Interviewer: The target is an ANTAR domain-containing protein from an unclassified Curtobacterium.

Target sequence: MSALTPSTQLALRALACQLVISVAKGKEGQDEAQVLMNAVLLGEGPDALAQLAVEAADIARSAFDRHLDRDIWVGALRDEMARCELAGDLEEFDGRL

Starting minibinder: SEEELRKEFIEVAEAVMTRVVEHINKARSEGGEVSDEIVDELRRLVDRIAEKLKDRFPPDDVEFLKRSALLIISLAKRRRKKQ

In silico complex, binder last:
């Protein structure tokens, strides 16, 4: 990932805020997120898209730390990862049947 | 239906954003940078498009597109100054 100027990183942070607001709408916000990410990719390239993802993750970390002990929300995320892996395995079994 | 209107909005939003990005990329290929004049032209274009879309789509949807397009333009402007 190329180094980006602080000014560019701040612009990407603002876009990450819009990305998070869009996904807060649930499934309907996924389409908005795709429009945003595609525009960043096509206009500024994959390094900018990667930094957008980092900024969005840091927004989430900050919000979690503000409200919960780190051990608690990391544990909840690890539980969610396990649930996603199980659901994916079940979908592949259904598709093979 | 609301589902059909939302799907139509997303298709329009994708088209508008693609056009904005294409204009940015064309400016870079022709002049090597996105000038302040081009930034102002794109902002005016986004404002005009948003005003027309208010007749067809919910205000919150149009506001998402307007805000997002302006942020994309701002990113492009800041990218040209990093050198």
């Amino acid at each position: 990932m190329s180094a980006l100027t602080p000014s560019t990183q701040l612009a990407l942070r603002a876009l990450a805020c819009q990305l998070v607001i869009s996904v807060a709408k649930g499934k309907e916000g996924q389409d908005e997120a795709q429009v945003l990410m595609n525009a960043v990719l096509l206009g500024e390239g994959p390094d900018a898209l990667a930094q957008l993802a980092v900024e969005a993750a840091d927004i989430a970390r900050s919000a979690f730390d503000r409200h919960l002990d780190r051990d608690i929300w990391v544990g909840a995320l690890r539980d969610e990862m396990a649930r996603c892996e199980l659901a994916g395995d079940l979908e592949e079994f259904d598709g093979r049947l | 239906s609301e589902e059909e209107l939302r799907k139509e909005f997303i298709e329009v939003a994708e088209a508008v954003m693609t056009r904005v990005v294409e204009h940015i990329n064309k400016a870079r290929s022709e002049g090597g940078e996105v000038s302040d004049e081009i930034v102002d032209e794109l902002r005016r274009l986004v404002d005009r498009i948003a005003e027309k879309l208010k007749d067809r789509f919910p205000p919150d949807d149009v506001e998402f597109l307007k805000r997002s397009a302006l942020l994309i333009i701002s990113l492009a402007k800041r990218r040209r100054k990093k050198q």

Designer: All structures and changes in binding here come from prediction, not from measurement.

Interviewer: What happens with L75A and A76G in the binder?

Designer: A large predicted loss against the starting design, our reference. L75, in helix 3, lies against the target's A11, L12, L15 and E44. Alanine gives that up, making only a backbone hydrogen bond to target T8, and binder R78 and R79 lose polar contacts. Lost hydrophobic contact is a likely cause, though glycine may also weaken the helix.

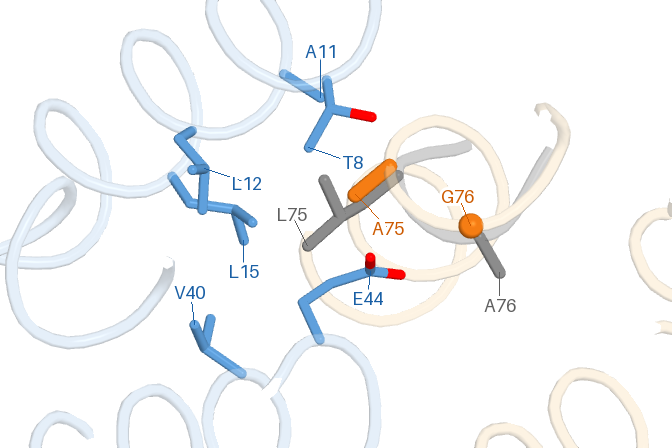
L75A and A76G near target A11, L12, L15 and E44, with old side chains gray, new ones orange and target residues blue. Here and below, any dashes link polar atoms that lie close in one sampled model; some don't hold up in repeat predictions, and the text doesn't count them.

Interviewer: And F64Y, in the same helix?

Designer: It scores far below the reference. F64 rests against the target's Q18, E32 and L36. Tyrosine hydrogen-bonds to target S22 but leaves L36. The hydroxyl may force a less favorable ring position, although the contacts hardly explain so large a drop.

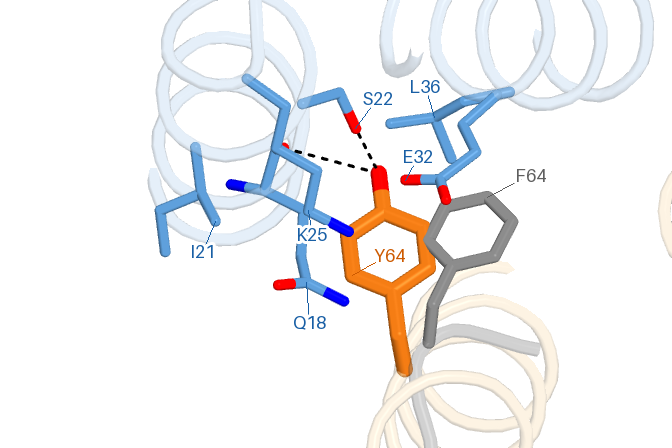
F64Y with target Q18, S22, E32 and L36.

Interviewer: What about M17Q, in helix 1?

Designer: That is a predicted loss. Both side chains meet the target's V35 and A39, so the difference is probably chemical: a polar amide suits this nonpolar patch less well than methionine does.

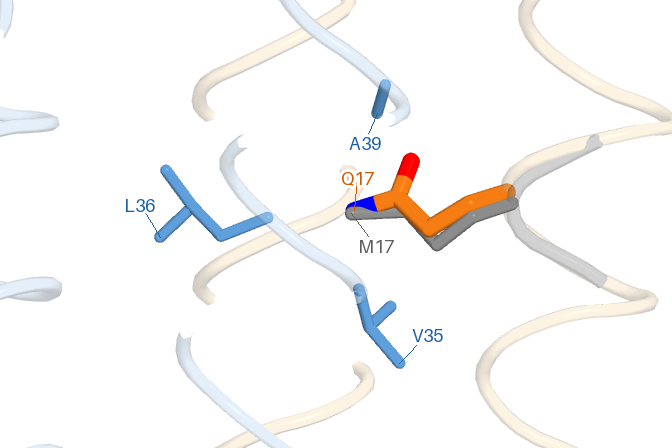
M17Q with target V35, L36 and A39.

Interviewer: How does F64R fare?

Designer: It scores below the reference. Arginine forms a salt bridge with target E32, but abandons Q18 and L36 and brings its positive charge close to the target's K25. The ion pair apparently cannot make up for the ring.

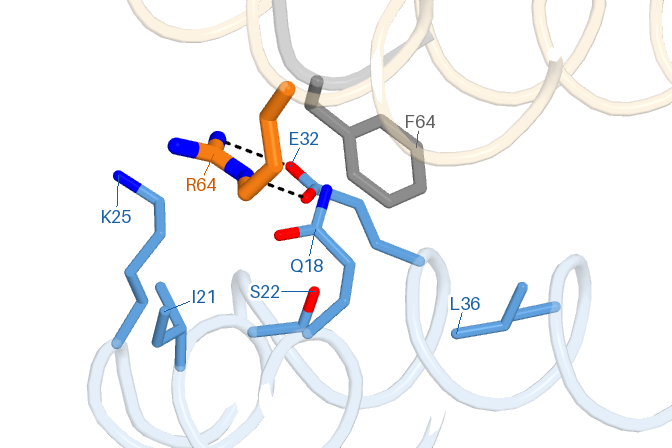
F64R with target Q18, K25, E32 and L36.

Interviewer: What do A13V and R79K do together?

Designer: They bring a predicted loss. Binder position 13 only grazes target V35 either way. Lysine at 79, near the end of helix 3, keeps arginine's salt bridge to target E44 and its hydrogen bond to that backbone. The contacts leave the loss unexplained, and either mutation could be responsible.

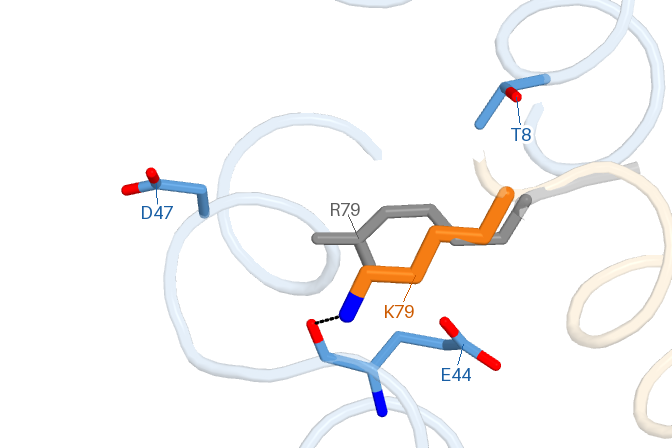
R79K with target T8, E44 and D47.

Interviewer: And R67K with L71A?

Designer: This pair scores below the reference. Binder position 67 stays at the fringe of target Q18. L71, in helix 3, covers the target's A14 and L15, while alanine reaches only L15. I suspect the smaller hydrophobic surface, though the mutations are not tested separately.

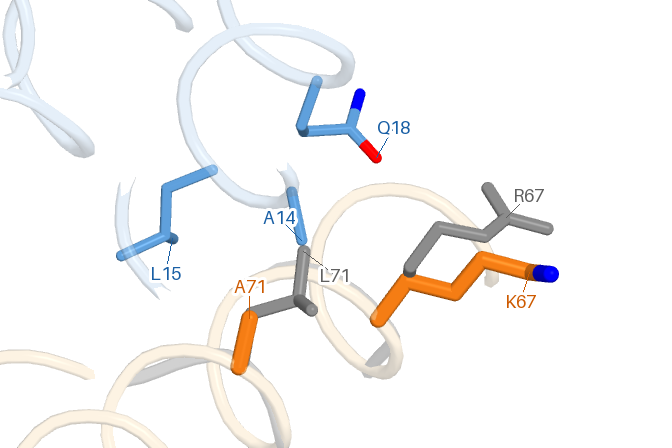
L71A and R67K with target A14, L15 and Q18.

Interviewer: What does R79M do?

Designer: The prediction is essentially unchanged. The salt bridge and backbone hydrogen bond to target E44 disappear, and methionine lies along the target's T8 and E44 instead. That suggests the charge is dispensable if other contacts replace it. The reference keeps arginine.

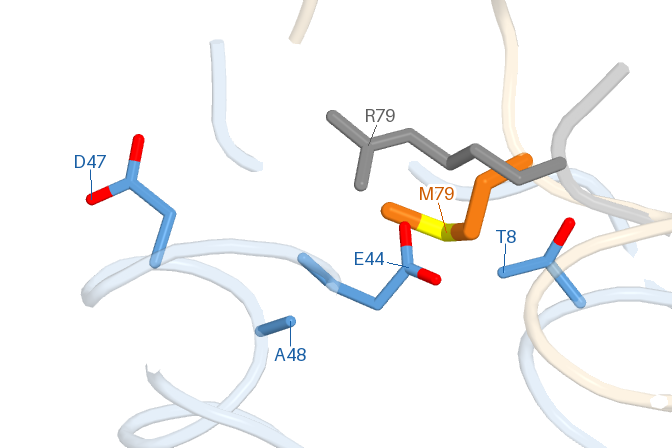
R79M with target T8 and E44.

Interviewer: And R79L?

Designer: Here there is a predicted loss. Leucine also trades the polar bonds for contact with target T8 and E44, but binder N25 additionally loses its hydrogen bond to the backbone of target L42. A shorter, branched side chain may fit less easily than methionine.

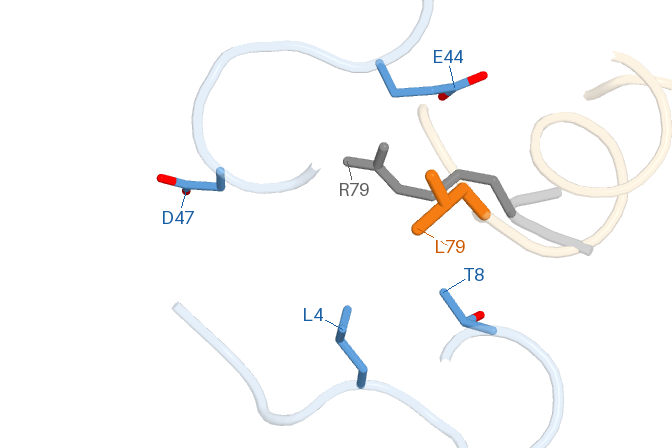
R79L with target L4, T8 and E44.

Interviewer: What comes of T18M, in helix 1?

Designer: A predicted gain, making this the new reference. The binder's threonine has no consistent contact with the target, whereas methionine reaches target A39 and L42. It probably extends the hydrophobic patch formed by binder M17 and V21, and it may suit a helix better than threonine too.

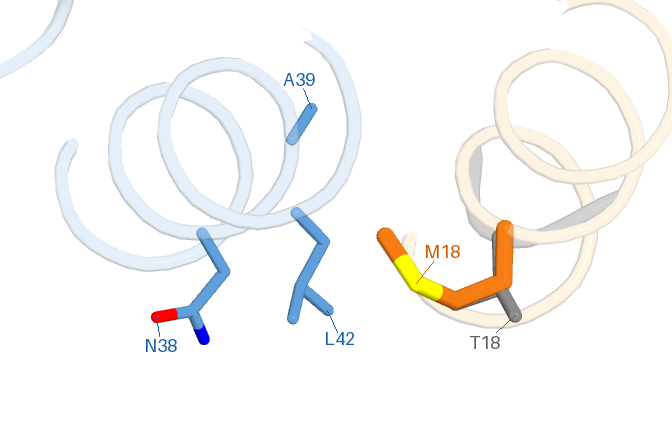
T18M with target N38, A39 and L42.

Interviewer: On that background, what about R6H?

Designer: It scores below the T18M reference. R6, early in helix 1, forms salt bridges with the target's E28 and E32 and hydrogen-bonds to the E28 backbone. Histidine merely touches E28. Being shorter and mostly uncharged, it seems a poor partner for this acidic patch.

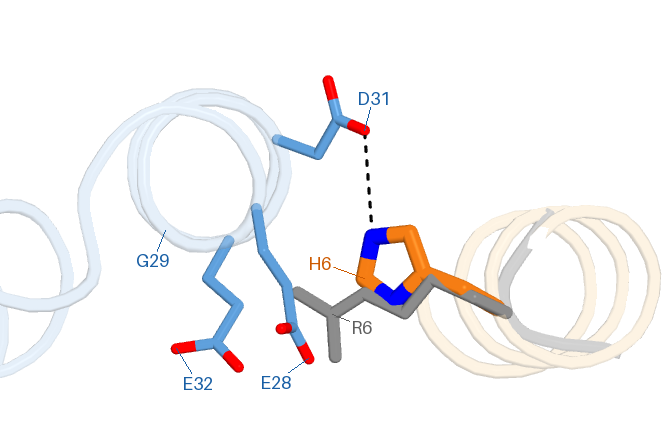
R6H with target E28, D31 and E32.

Interviewer: How does F64M compare?

Designer: The predicted loss is large. In this reference the phenylalanine spans target Q18 and E32, and methionine retains only E32. Hydrophobicity alone appears insufficient here, and the broad, flat ring may be what matters.

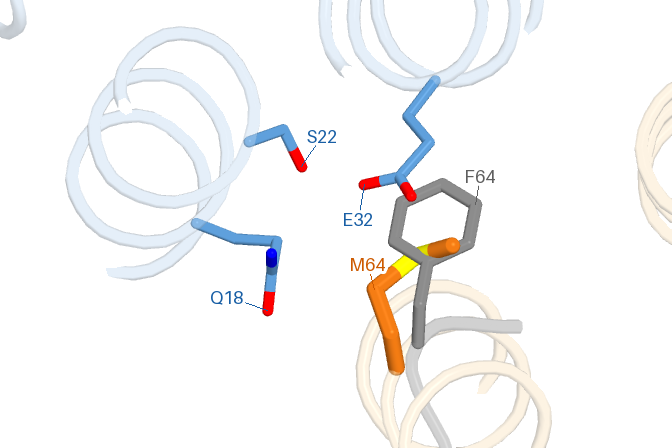
F64M with target Q18, S22 and E32.

Interviewer: What about E14V combined with F64I?

Designer: That design falls far below the reference. Valine at 14, in helix 1, loosens the contact with target V35, and isoleucine only brushes the target's Q18, S22, K25 and E32. A new salt bridge from binder D61 to target K25 does not rescue it. Losing the ring is a plausible cause, but E14V may contribute.

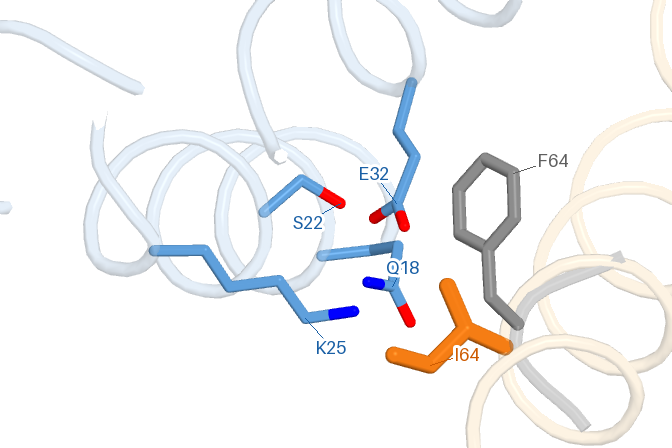
F64I with target Q18, S22, K25 and E32.

Interviewer: And F64M with K82R?

Designer: Another large predicted loss. Methionine again lets go of target Q18. In the binder's terminal loop, K82 lies against target E44, while arginine finds no lasting partner. Since F64M alone loses heavily, it could account for this result.

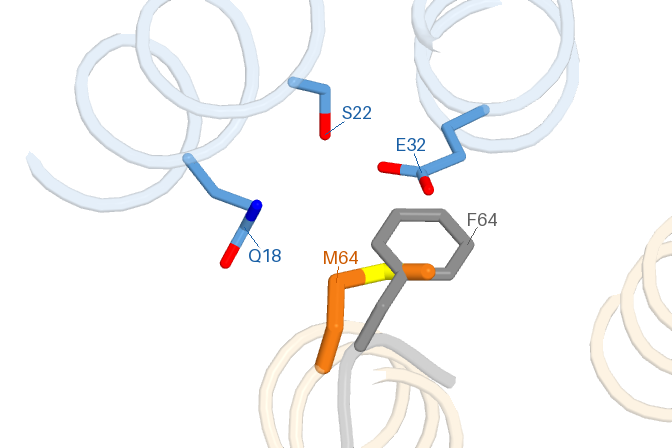
F64M with target Q18, S22 and E32.

Interviewer: What happens with R78A and K82D?

Designer: They score above the reference, and both are carried forward alongside T18M. Alanine at the end of helix 3 gives up arginine's hydrogen bond to the target's S7 backbone and its contact with A11, but sits against S7 and T8. Aspartate leaves target E44 and hydrogen-bonds to the T5 backbone and the T5 and T8 side chains. Binder L75 also reaches target V40.

A carboxylate is well suited to the start of a target helix, where backbone amides and hydroxyls offer hydrogen bonds, and alanine may let it approach. Neither mutation is tested alone, so the credit belongs to the pair.

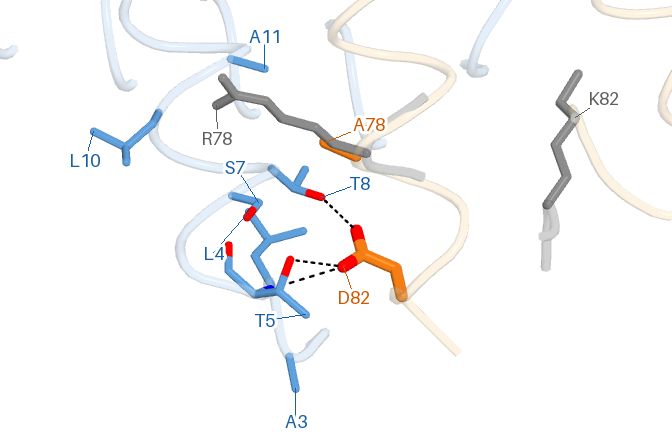
R78A and K82D with target T5, S7, T8 and A11.

Interviewer: What does F64W do?

Designer: It scores about level with the new reference, so phenylalanine stays. Tryptophan keeps the target's Q18 and E32, extends to V35 and L36, and hydrogen-bonds to Q18, S22 and E32. A larger aromatic evidently can fit, but its extra contacts yield no predicted gain. Tyrosine also bonds to S22, so that bond does not explain their different outcomes.

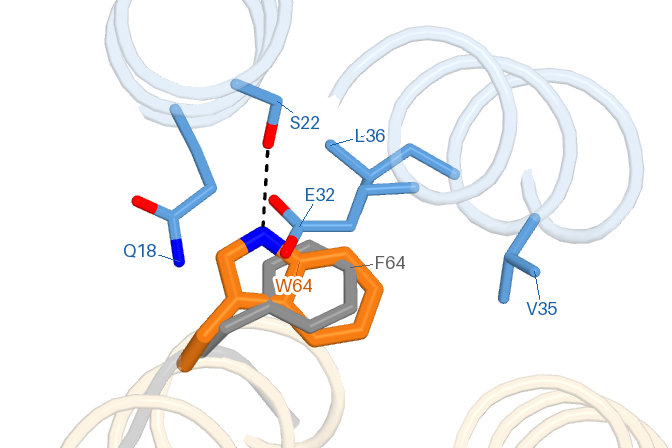
F64W with target Q18, S22, E32, V35 and L36.

Interviewer: And F64W together with K81R?

Designer: Again there is no appreciable predicted change, and the reference stands. Tryptophan covers the same target surface, though without the hydrogen bond to E32. Binder position 81 only skims target T5 as lysine, and T5 and S7 as arginine, so it seems to add little.

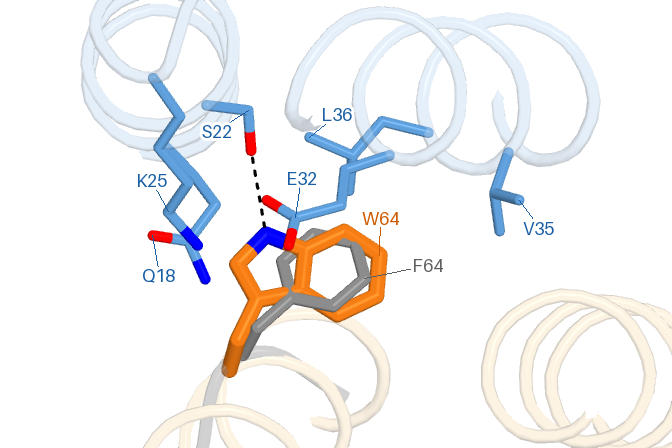
F64W with target Q18, S22, E32, V35 and L36.

Interviewer: How about R28N with L75M?

Designer: The result is a large predicted loss. R28, in helix 1, forms a salt bridge with target E44 and a hydrogen bond to the G43 backbone, and the short, neutral asparagine makes neither. Methionine keeps most of leucine's contacts but misses target V40, while binder A78 loses its hold on target T8. Both the polar anchor and the hydrophobic fit change, so I cannot assign the loss to one.

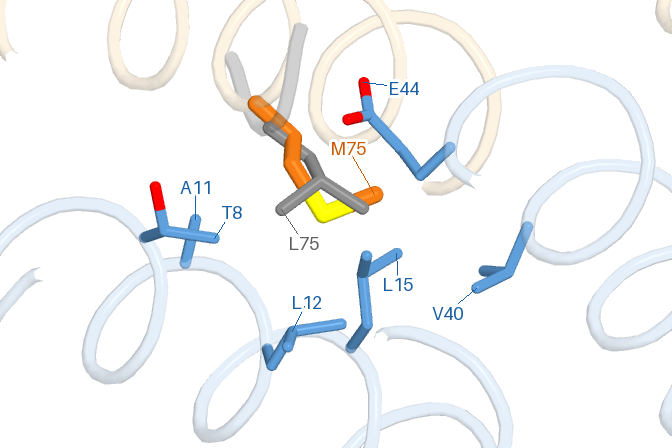
L75M with target A11, L12, L15, V40 and E44.

Interviewer: And E14N?

Designer: It scores about the same as the reference, which keeps glutamate. E14 leans on target V35, and asparagine scarcely reaches it. That contact, like the negative charge, appears to matter little.

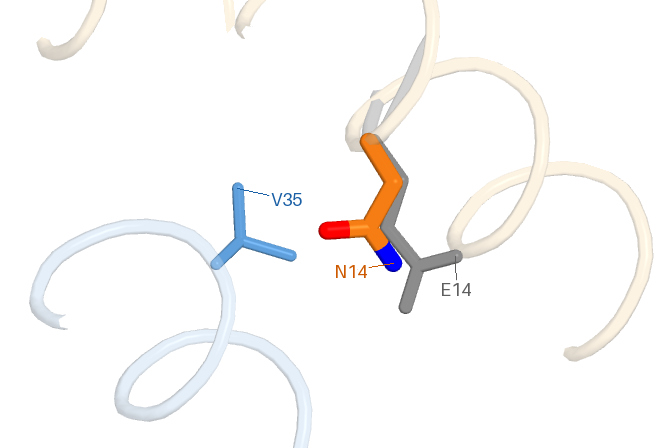
E14N with target V35.

Interviewer: Which design is best overall?

Designer: The one carrying T18M, R78A and K82D. It scores above the start, and its interface is predicted with confidence.

Final sequence: SEEELRKEFIEVAEAVMMRVVEHINKARSEGGEVSDEIVDELRRLVDRIAEKLKDRFPPDDVEFLKRSALLIISLAKARRKDQ

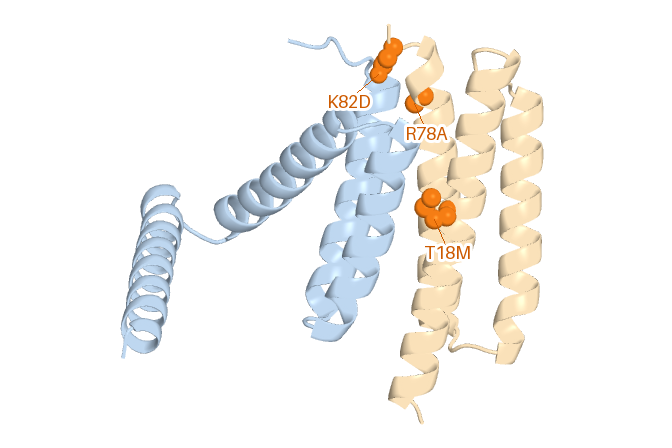
The final complex, with the target pale blue, the binder pale orange and side chains that differ from the start as orange spheres.

Interviewer: What does this target want from a binder?

Designer: The predictions favor a hydrophobic center with polar anchors at its edges. In helix 1, M17, M18 and V21 cover the target's V35, A39 and L42. In helix 3, L71, I72 and L75 cover the surface around target L15 and V40. Position 64 does best with phenylalanine or tryptophan against target Q18 and E32.

At the edges, the favored design keeps arginine at 6 facing target E32 and at 28 facing E44, and pairs alanine at 78 with aspartate at 82 beside target T5 and T8. Position 79 accepts arginine or methionine, and position 14 tolerates asparagine.

The predictions argue against glutamine at 17, histidine at 6, leucine at 79, and tyrosine or the nonaromatic residues tried at 64. Shrinking L71 or L75 and shortening R28 also look risky, though that evidence comes from paired mutations. An added hydrogen bond or salt bridge does not by itself promise a predicted gain.